# Side-chain replacements in a nanobody designed against a DUF1579 protein

The target is a DUF1579 domain-containing protein from Actinomycetes, and the sequence used may represent a single domain. The binder is a 120-residue nanobody (VHH).

Target sequence: MTEQITDEQSTDGRGDFDFFFGRWHGAVRKLADVSDRDCTEWVEFEASCDCAPILDGLGNFETAIMRPGGEAVAGATLRLFDPTSRTWRIWWMSTRLPGVLDTPVEGRFEGDRGVFEGPDEFHGKPILVRYEWDLLGADKVRWAQRFSWDDGATWDDLNWTTIWTRLP

Starting nanobody: QLQLQESGPGLVKPSETLSLTCTVSGGSISDDRYFWSWIRQPPGKGLEWIGHIYRNGYTNYNPSLKNRVTISVDTSKNQFSLKLSSVTAADTAVYYCAREIVTQPFSYSRGQGTLVTVSS

The predicted pose of the binder on its target:
């Protein structure tokens, strides 16, 4: 039995990731050690991914391959929309540690910019992680990661960017 | 605070096995937030990831080295180790042990490093 989509459902934010469906090539620039606030060394590598809707648009699933420094990492991202809060939760999983999901980040888009936040901890010190999406065009988007080391007061620690370019 | 100390022979003959141990202090090797990694830097070249191990023994290895590398962990001694078999002069490098953050690839807190020379 097919569910009927209402006007409210079509505008509540569940379409926020529709731009990302399909296949993409990623150019990555990452701080070599994101846990070291004095690190100035950057590494660059390539990535690719494929993203598709699931659950009648209440979610999407992405598979990805990255090769940073010779380590092959196969990964997956699950994104689930909650129509009650009108926010997304995003889980990462990978071959780096099988059978485990990371703590999700949560957030939403406002216009062409998505901001998603969650907690993490480095060397006994709690931090906040922020993922940022910027829609640069139909075939080009930027993903970035920042940390806050001061419970969200500042977000100056930009430590990872991926420029995604759509593949045919 | 966290300290990582590499130990083992600085000179290894060709065709033999390079064997290093990393002793961890100021932290626990059983901590579920970290991988325990080996990386190396050959003279005049960039850093090369060798592999890492998790507290439960799960390993990931650089595919170019996979057939020759074994990393192991001894939680009772708070140590982890590297064995690299069948070495040649190309394996001469500074070897580092490191604590790597599970959630952030290649985010290392490194030891001082130890030079291992492969020579007759």
């Amino acid at each position: 039995m097919t569910e009927q989509i209402t006007d409210e459902q079509s505008t509540d934010g569940r379409g926020d990731f529709d731009f990302f469906f399909g296949r993409w090539h990623g150019a990555v620039r990452k701080l070599a050690d994101v846990s070291d606030r004095d690190c100035t060394e950057w590494v660059e590598f390539e990535a690719s991914c494929d993203c598709a809707p699931i659950l009648d648009g209440l979610g999407n699933f992405e598979t990805a391959i990255m090769r940073p420094g010779g380590e092959a990492v196969a990964g997956a991202t699950l994104r689930l929309f909650d129509p009650t809060s009108r926010t997304w939760r995003i889980w990462w999983m990978s071959t780096r540690l099988p059978g485990v999901l990371d703590t999700p980040v949560e957030g939403r888009f406002e216009g062409d910019r998505g901001v998603f936040e969650g907690p993490d901890e480095f060397h006994g010190k709690p931090i906040l992680v922020r993922y940022e999406w910027d829609l640069l065009g139909a075939d080009k988007v930027r993903w970035a990661q920042r940390f806050s080391w001061d419970d969200g007061a500042t977000w100056d620690d930009l430590n990872w960017t991926t420029i995604w370019t759509r593949l045919p | 605070q966290l300290q990582l100390q590499e130990s083992g022979p600085g000179l290894v003959k060709p065709s033999e096995t390079l064997s290093l141990t990393c002793t961890v202090s100021g932290g626990s090797i059983s901590d579920d937030r970290y991988f325990w990694s080996w990386i190396r830097q050959p003279p005049g070249k960039g850093l090369e990831w060798i592999g890492h191990i998790y507290r439960n023994g799960y390993t990931n290895y650089n595919p170019s080295l996979k057939n020759r590398v074994t990393i192991s962990v001894d939680t009772s001694k708070n140590q982890f180790s590297l064995k690299l078999s069948s070495v040649t002069a190309a394996d001469t490098a500074v070897y580092y042990c490191a604590r790597e953050i599970v959630t952030q690839p290649f985010s290392y807190s490194r030891g001082q490093g130890t030079l291992v020379t492969v020579s007759s």

The site combines strands and loops of the target. It presents hydrophobic side chains, including F45, M66, W92, L97, F122 and W160, alongside charged ones such as K30, D33, R96 and E121. Both chains are numbered sequentially, without an antibody numbering scheme.

All structures and outcomes here come from computational prediction, not from an assay. Each variant is compared with the parent sequence, meaning the best design up to that point.

## 1. Y54F

The CDR2 replacement Y54F is predicted to be neutral. Phenylalanine rests against target L97 just as tyrosine does, which suggests that the hydroxyl adds little in this setting. Other contacts shift around target T95 and R96 without net benefit, and the parent sequence is retained.

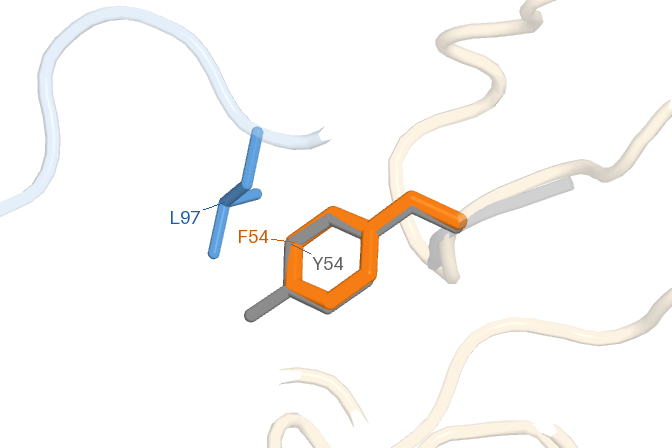
Y54F beside target L97, with the old side chain in gray, the new one in orange and target residues in blue. In every panel, a dashed line is a polar contact in that particular model; the text follows the consensus of the predictions, so the two can differ.

## 2. E100R/Y108P

Predicted affinity decreases sharply with E100R/Y108P in CDR3. In the parent, binder E100 forms a salt bridge with target R96, and binder Y108 grazes target D33. The variant cannot be placed reliably on the target and is discarded. Arginine could repel target R96 and proline could distort the loop, but their effects cannot be separated.

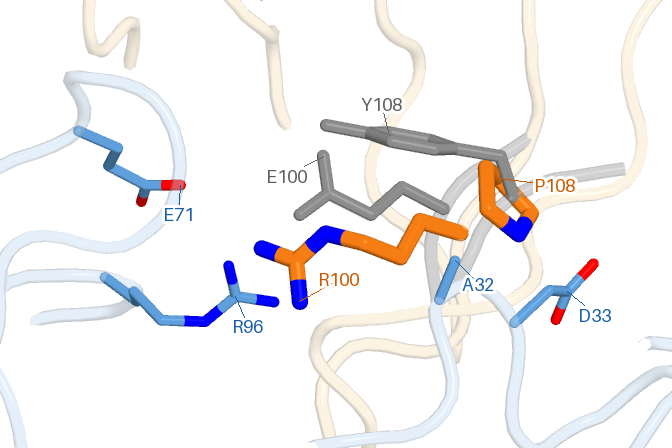
E100R/Y108P superimposed on the parent's pose, with target A32, D33, E71 and R96.

## 3. S107R

S107R, also in CDR3, comes out far behind in the prediction. The serine makes only light contact with target K30, A32, D33 and V34, yet replacing it leaves the binding mode uncertain. A plausible reading is that this position lies too close to the target to accommodate a long, charged side chain. Serine stays.

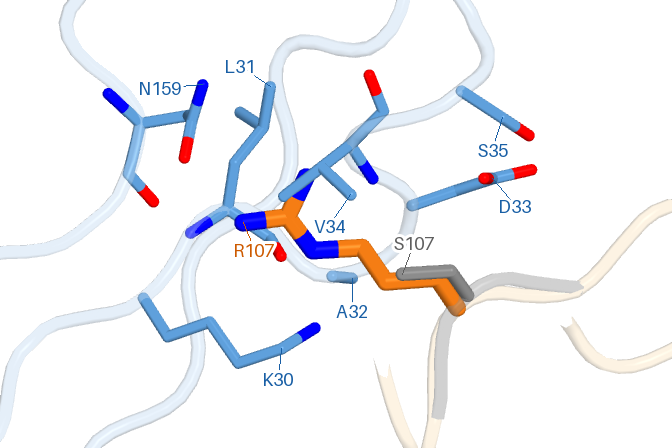
S107R overlaid on the parent's pose, near target K30 through S35 and N159.

## 4. R33L/S107Q

The pair R33L/S107Q is predicted to be strongly deleterious and is not kept. No dependable model of the complex emerges. Leucine cannot reproduce the salt bridge from binder R33 in CDR1 to target E121, and glutamine again enlarges position 107. Either replacement, or both, could be responsible.

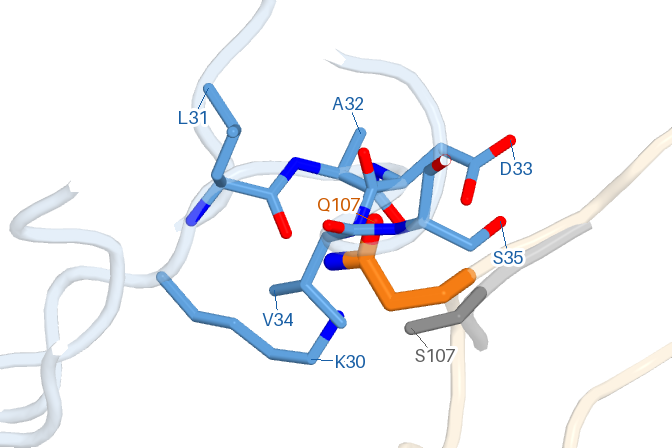
S107Q placed on the parent's pose, alongside target K30 through S35.

## 5. Y54L/N60L

With Y54L/N60L in CDR2, predicted affinity increases. Binder position 60 exchanges a hydrogen bond to the backbone of target R96 for packing against R96 and P98, while position 54 loosens its contact with target L97. Binder W49 and H52 also settle against target R96, and H52 now hydrogen-bonds to its backbone, although some other contacts are lost.

Leucine at 60 plausibly suits the nonpolar surface of a proline ring and an arginine stem, but this variant does not isolate it. Both replacements enter the parent sequence.

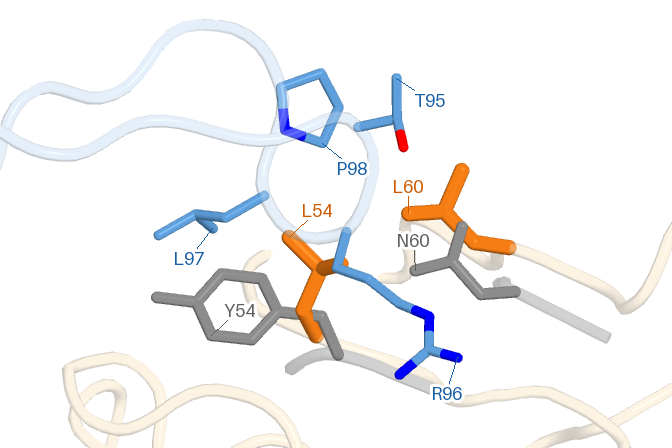
Y54L/N60L with target T95, R96, L97 and P98.

## 6. F35L/P105I

F35L/P105I, spanning CDR1 and CDR3, is expected to hurt binding. The ring of binder F35 lies against target R96 and L97, which the smaller leucine hardly reaches. At binder position 105, isoleucine preserves proline's contact with target W92 but loses W160. Reduced packing at either position could explain the decline, and neither replacement is adopted.

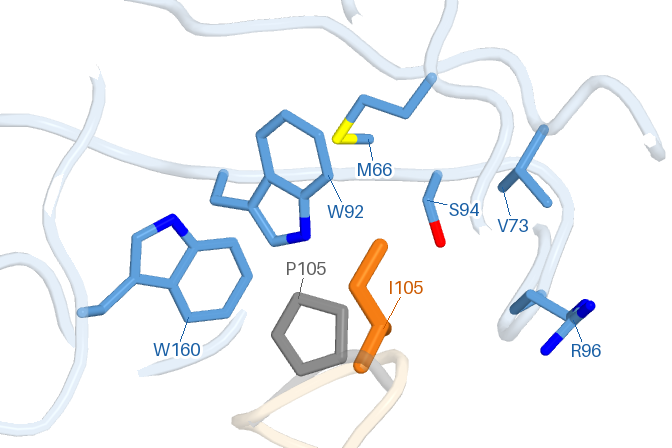
P105I among target M66, V73, W92, S94, R96 and W160.

## 7. L60N/P105I

Combining the reversion L60N with P105I produces a large decrease in predicted affinity. In the parent, binder L60 covers target R96 and P98, and binder P105 meets target W92 and W160. The variant's placement is too uncertain to show what becomes of these contacts, so the cause is unresolved. The parent sequence is unchanged.

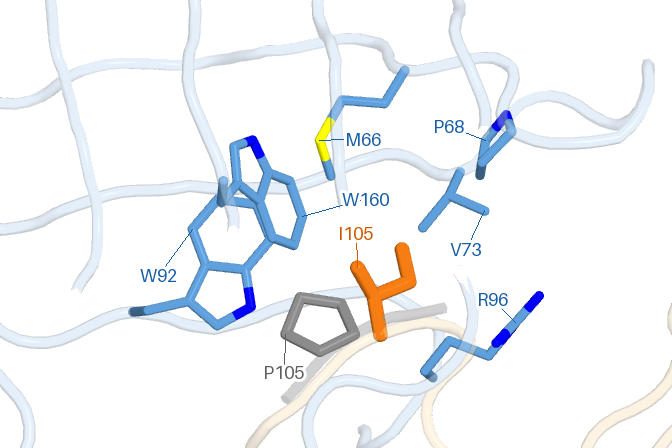
P105I with target M66, P68, V73, W92, R96 and W160.

## 8. V102M

V102M in CDR3 leaves predicted affinity about where it was. Valine and methionine both sit against target L97, and no other contact changes. The two hydrophobic side chains appear to do the same job in this parent, which keeps its valine.

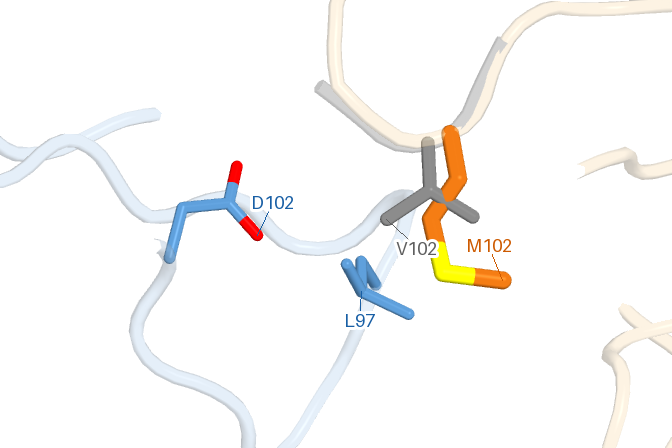
V102M near target L97 and D102.

## 9. F106I

The CDR3 variant F106I falls behind in the prediction. Binder F106 occupies a largely hydrophobic patch formed by target F45, M66, P68, V73 and R96, while its backbone hydrogen-bonds to target K30. Isoleucine retains F45, M66 and P68 but loses the rest, including the hydrogen bond. A branched aliphatic group probably cannot span the patch as the flat ring does, and phenylalanine is retained.

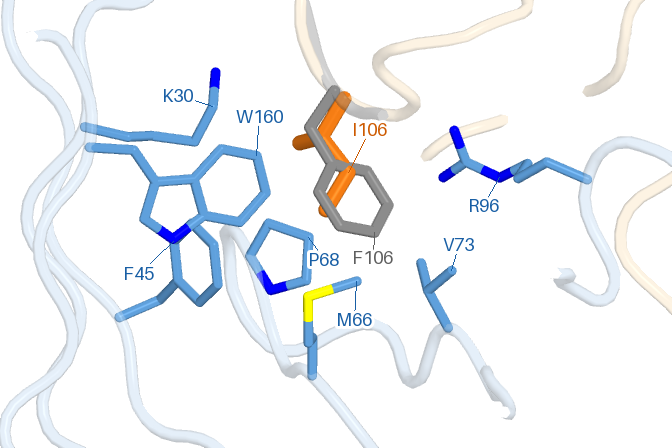
F106I surrounded by target K30, F45, M66, P68, V73, R96 and W160.

## 10. Y34L/L54Y

Y34L/L54Y, which changes CDR1 and restores the original CDR2 tyrosine, comes out ahead in the prediction. Binder Y34 only brushes target F122 and H123, and leucine there has no consistent partner. Binder Y54 recovers its packing with target L97. Elsewhere, binder Y58 regains a hydrogen bond to the backbone of target T95, and binder R99 forms a salt bridge with target D33.

Better coverage of target L97 is one possible explanation, though an indirect contribution from Y34L cannot be excluded. Both replacements are carried forward, together with the earlier N60L.

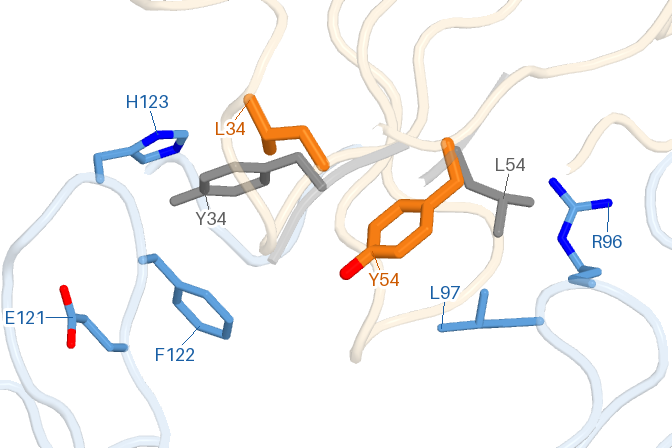
Y34L/L54Y with target R96, L97, E121, F122 and H123.

## 11. P105I

On its own, P105I is predicted to be neutral. Proline contacts target W92 in this parent, and isoleucine additionally reaches target R96 and W160. That gain may be offset as binder F35, Y54 and Y58 lose contacts along target T95 to L97. The result points toward F35L and L60N as the liabilities in variants 6 and 7, with the caveat that the parent has since changed. Proline remains.

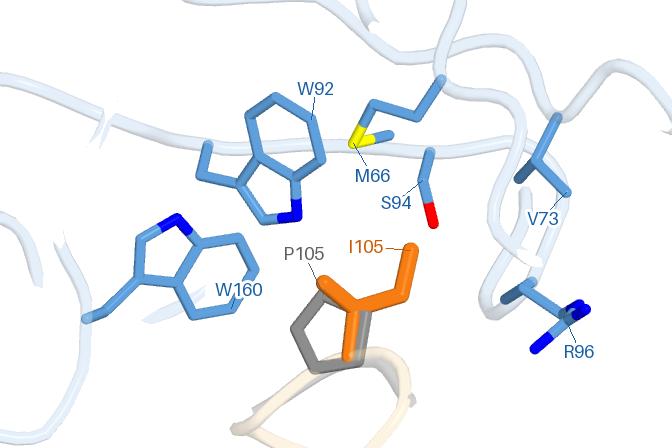
P105I beside target M66, V73, W92, S94, R96 and W160.

## 12. F106H

F106H is expected to hurt binding severely. Histidine preserves the backbone hydrogen bond to target K30 and the packing with target P68 and V73, but gives up F45, M66 and R96. Its smaller, more polar ring seems poorly matched to this surface. Taken with F106I, this suggests that both size and hydrophobicity matter, and the parent keeps F106.

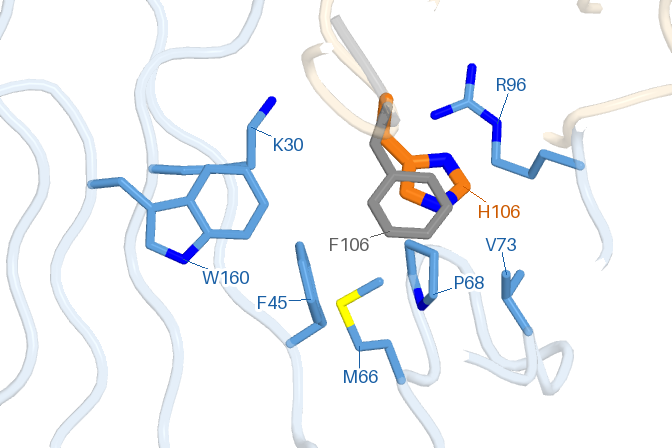
F106H among target K30, F45, M66, P68, V73, R96 and W160.

## 13. S107N

Predicted affinity drops steeply with S107N, which is rejected. In the current parent, binder S107 hydrogen-bonds to target K30 and the backbone of target V34 while lying against D33. The asparagine variant has no reliably modelled position. Because even this modestly larger polar residue is disfavored, a tight space with specific hydrogen-bond geometry is the likely constraint, consistent with variants 3 and 4.

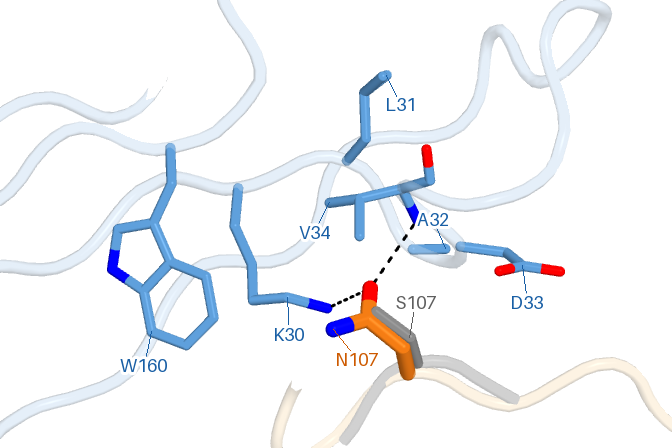
S107N next to target K30 through V34 and W160.

## 14. E100M

The CDR3 replacement E100M is predicted to be deleterious. The salt bridge to target R96 gives way to a glancing contact, and binder H52 loses its hydrogen bond to that residue's backbone. Methionine is similar in length to glutamate but uncharged, so the negative charge appears to be the useful feature. Glutamate is kept.

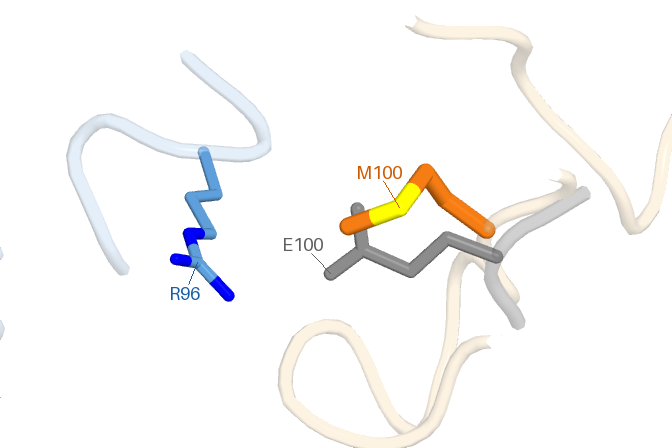
E100M with target R96.

## 15. H52D/Q104Y

H52D/Q104Y, in CDR2 and CDR3, finishes far behind the parent in the prediction. Binder H52 normally leans on target R96 and hydrogen-bonds to its backbone. Binder Q104 fits among target V34, F122 and F147 and hydrogen-bonds to Q145. The variant yields no trustworthy complex and is dropped. Tyrosine may be too bulky for the glutamine's space, and aspartate may not replace the histidine ring, but neither is tested alone.

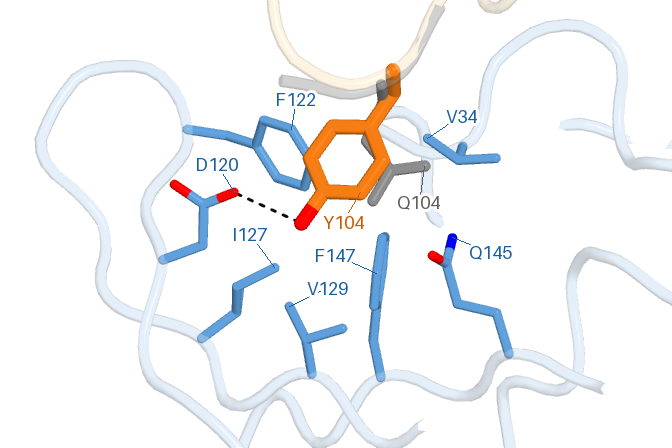
Q104Y with target V34, D120, F122, I127, V129, Q145 and F147.

## 16. V102M

Applied to the current parent sequence, V102M is predicted to be beneficial. Valine now makes only marginal contact with target L97, whereas methionine packs against it. Binder R99 also gains contact with target H123, and binder R33 trades its salt bridge with target E121 for a hydrogen bond to that residue's backbone. Binder F35 and H52 lose interactions with target R96.

Methionine's reach may matter only when valine falls short of L97, which would account for the neutral result in variant 8. V102M joins the parent sequence.

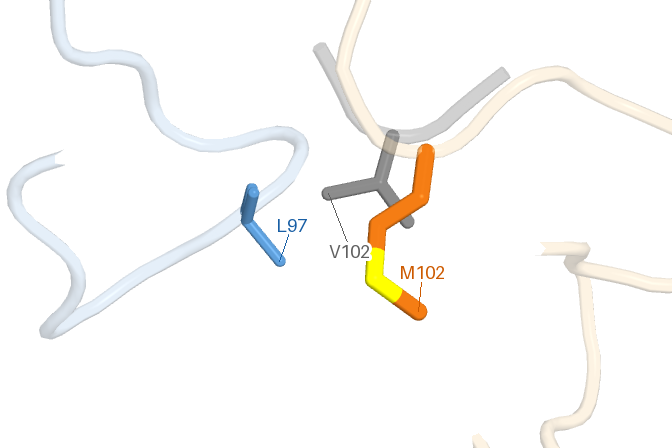
V102M beside target L97.

## 17. L34Y/I101S

A large loss of predicted affinity follows L34Y/I101S, and the pair is not retained. Binder position 34 in CDR1 stays at the fringe of the interface with either side chain. In CDR3, binder I101 rests on target S35 and F122, whereas serine makes no persistent contact. Binder S107 also loses its hydrogen bond to the backbone of target V34, and binder E48 approaches the like-charged target E71. Removal of the isoleucine's packing is the more likely cause, although it is not isolated.

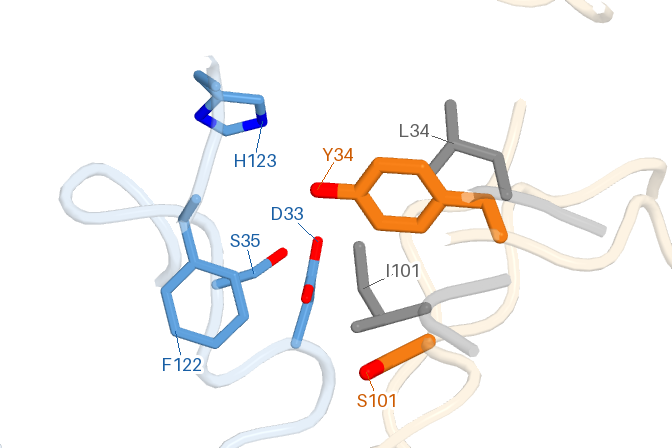
L34Y/I101S with target D33, S35, F122 and H123.

## Final design

The best design is variant 16, which differs from the starting nanobody by Y34L/N60L/V102M. It comes out far ahead of the start in the prediction, and its interface is modelled with moderate confidence.

Final nanobody: QLQLQESGPGLVKPSETLSLTCTVSGGSISDDRLFWSWIRQPPGKGLEWIGHIYRNGYTLYNPSLKNRVTISVDTSKNQFSLKLSSVTAADTAVYYCAREIMTQPFSYSRGQGTLVTVSS

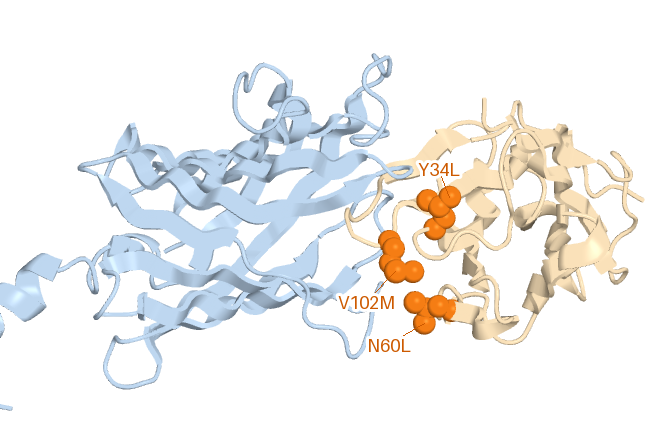
The whole final complex, with the target in pale blue, the binder in pale orange and side chains that differ from the start as orange spheres.

## What the target wants from a binder

The predictions favor an interface carried mainly by CDR3. Single replacements give the clearest evidence: a large nonpolar ring at binder position 106 for the patch around target F45 and M66, a small serine at 107 beside target K30 and V34, and an acidic residue at 100 opposite target R96. Methionine at 102 can help by reaching target L97, depending on the surrounding sequence, and position 105 accepts proline or, in the parent where it is tested alone, isoleucine.

Paired replacements support more tentative preferences. Binder F35, Y54 and L60 offer packing surfaces to the target's R96 to P98 loop, and I101 provides hydrophobic contact with target F122. Binder R33, H52 and Q104 are reasonable to preserve, while leucine at 34 accompanies a predicted gain without making a firm contact.

The predictions argue against enlarging binder position 107, placing a smaller or more polar side chain at 106, and removing the negative charge at 100. Less certainly, they also disfavor a small polar residue at 101.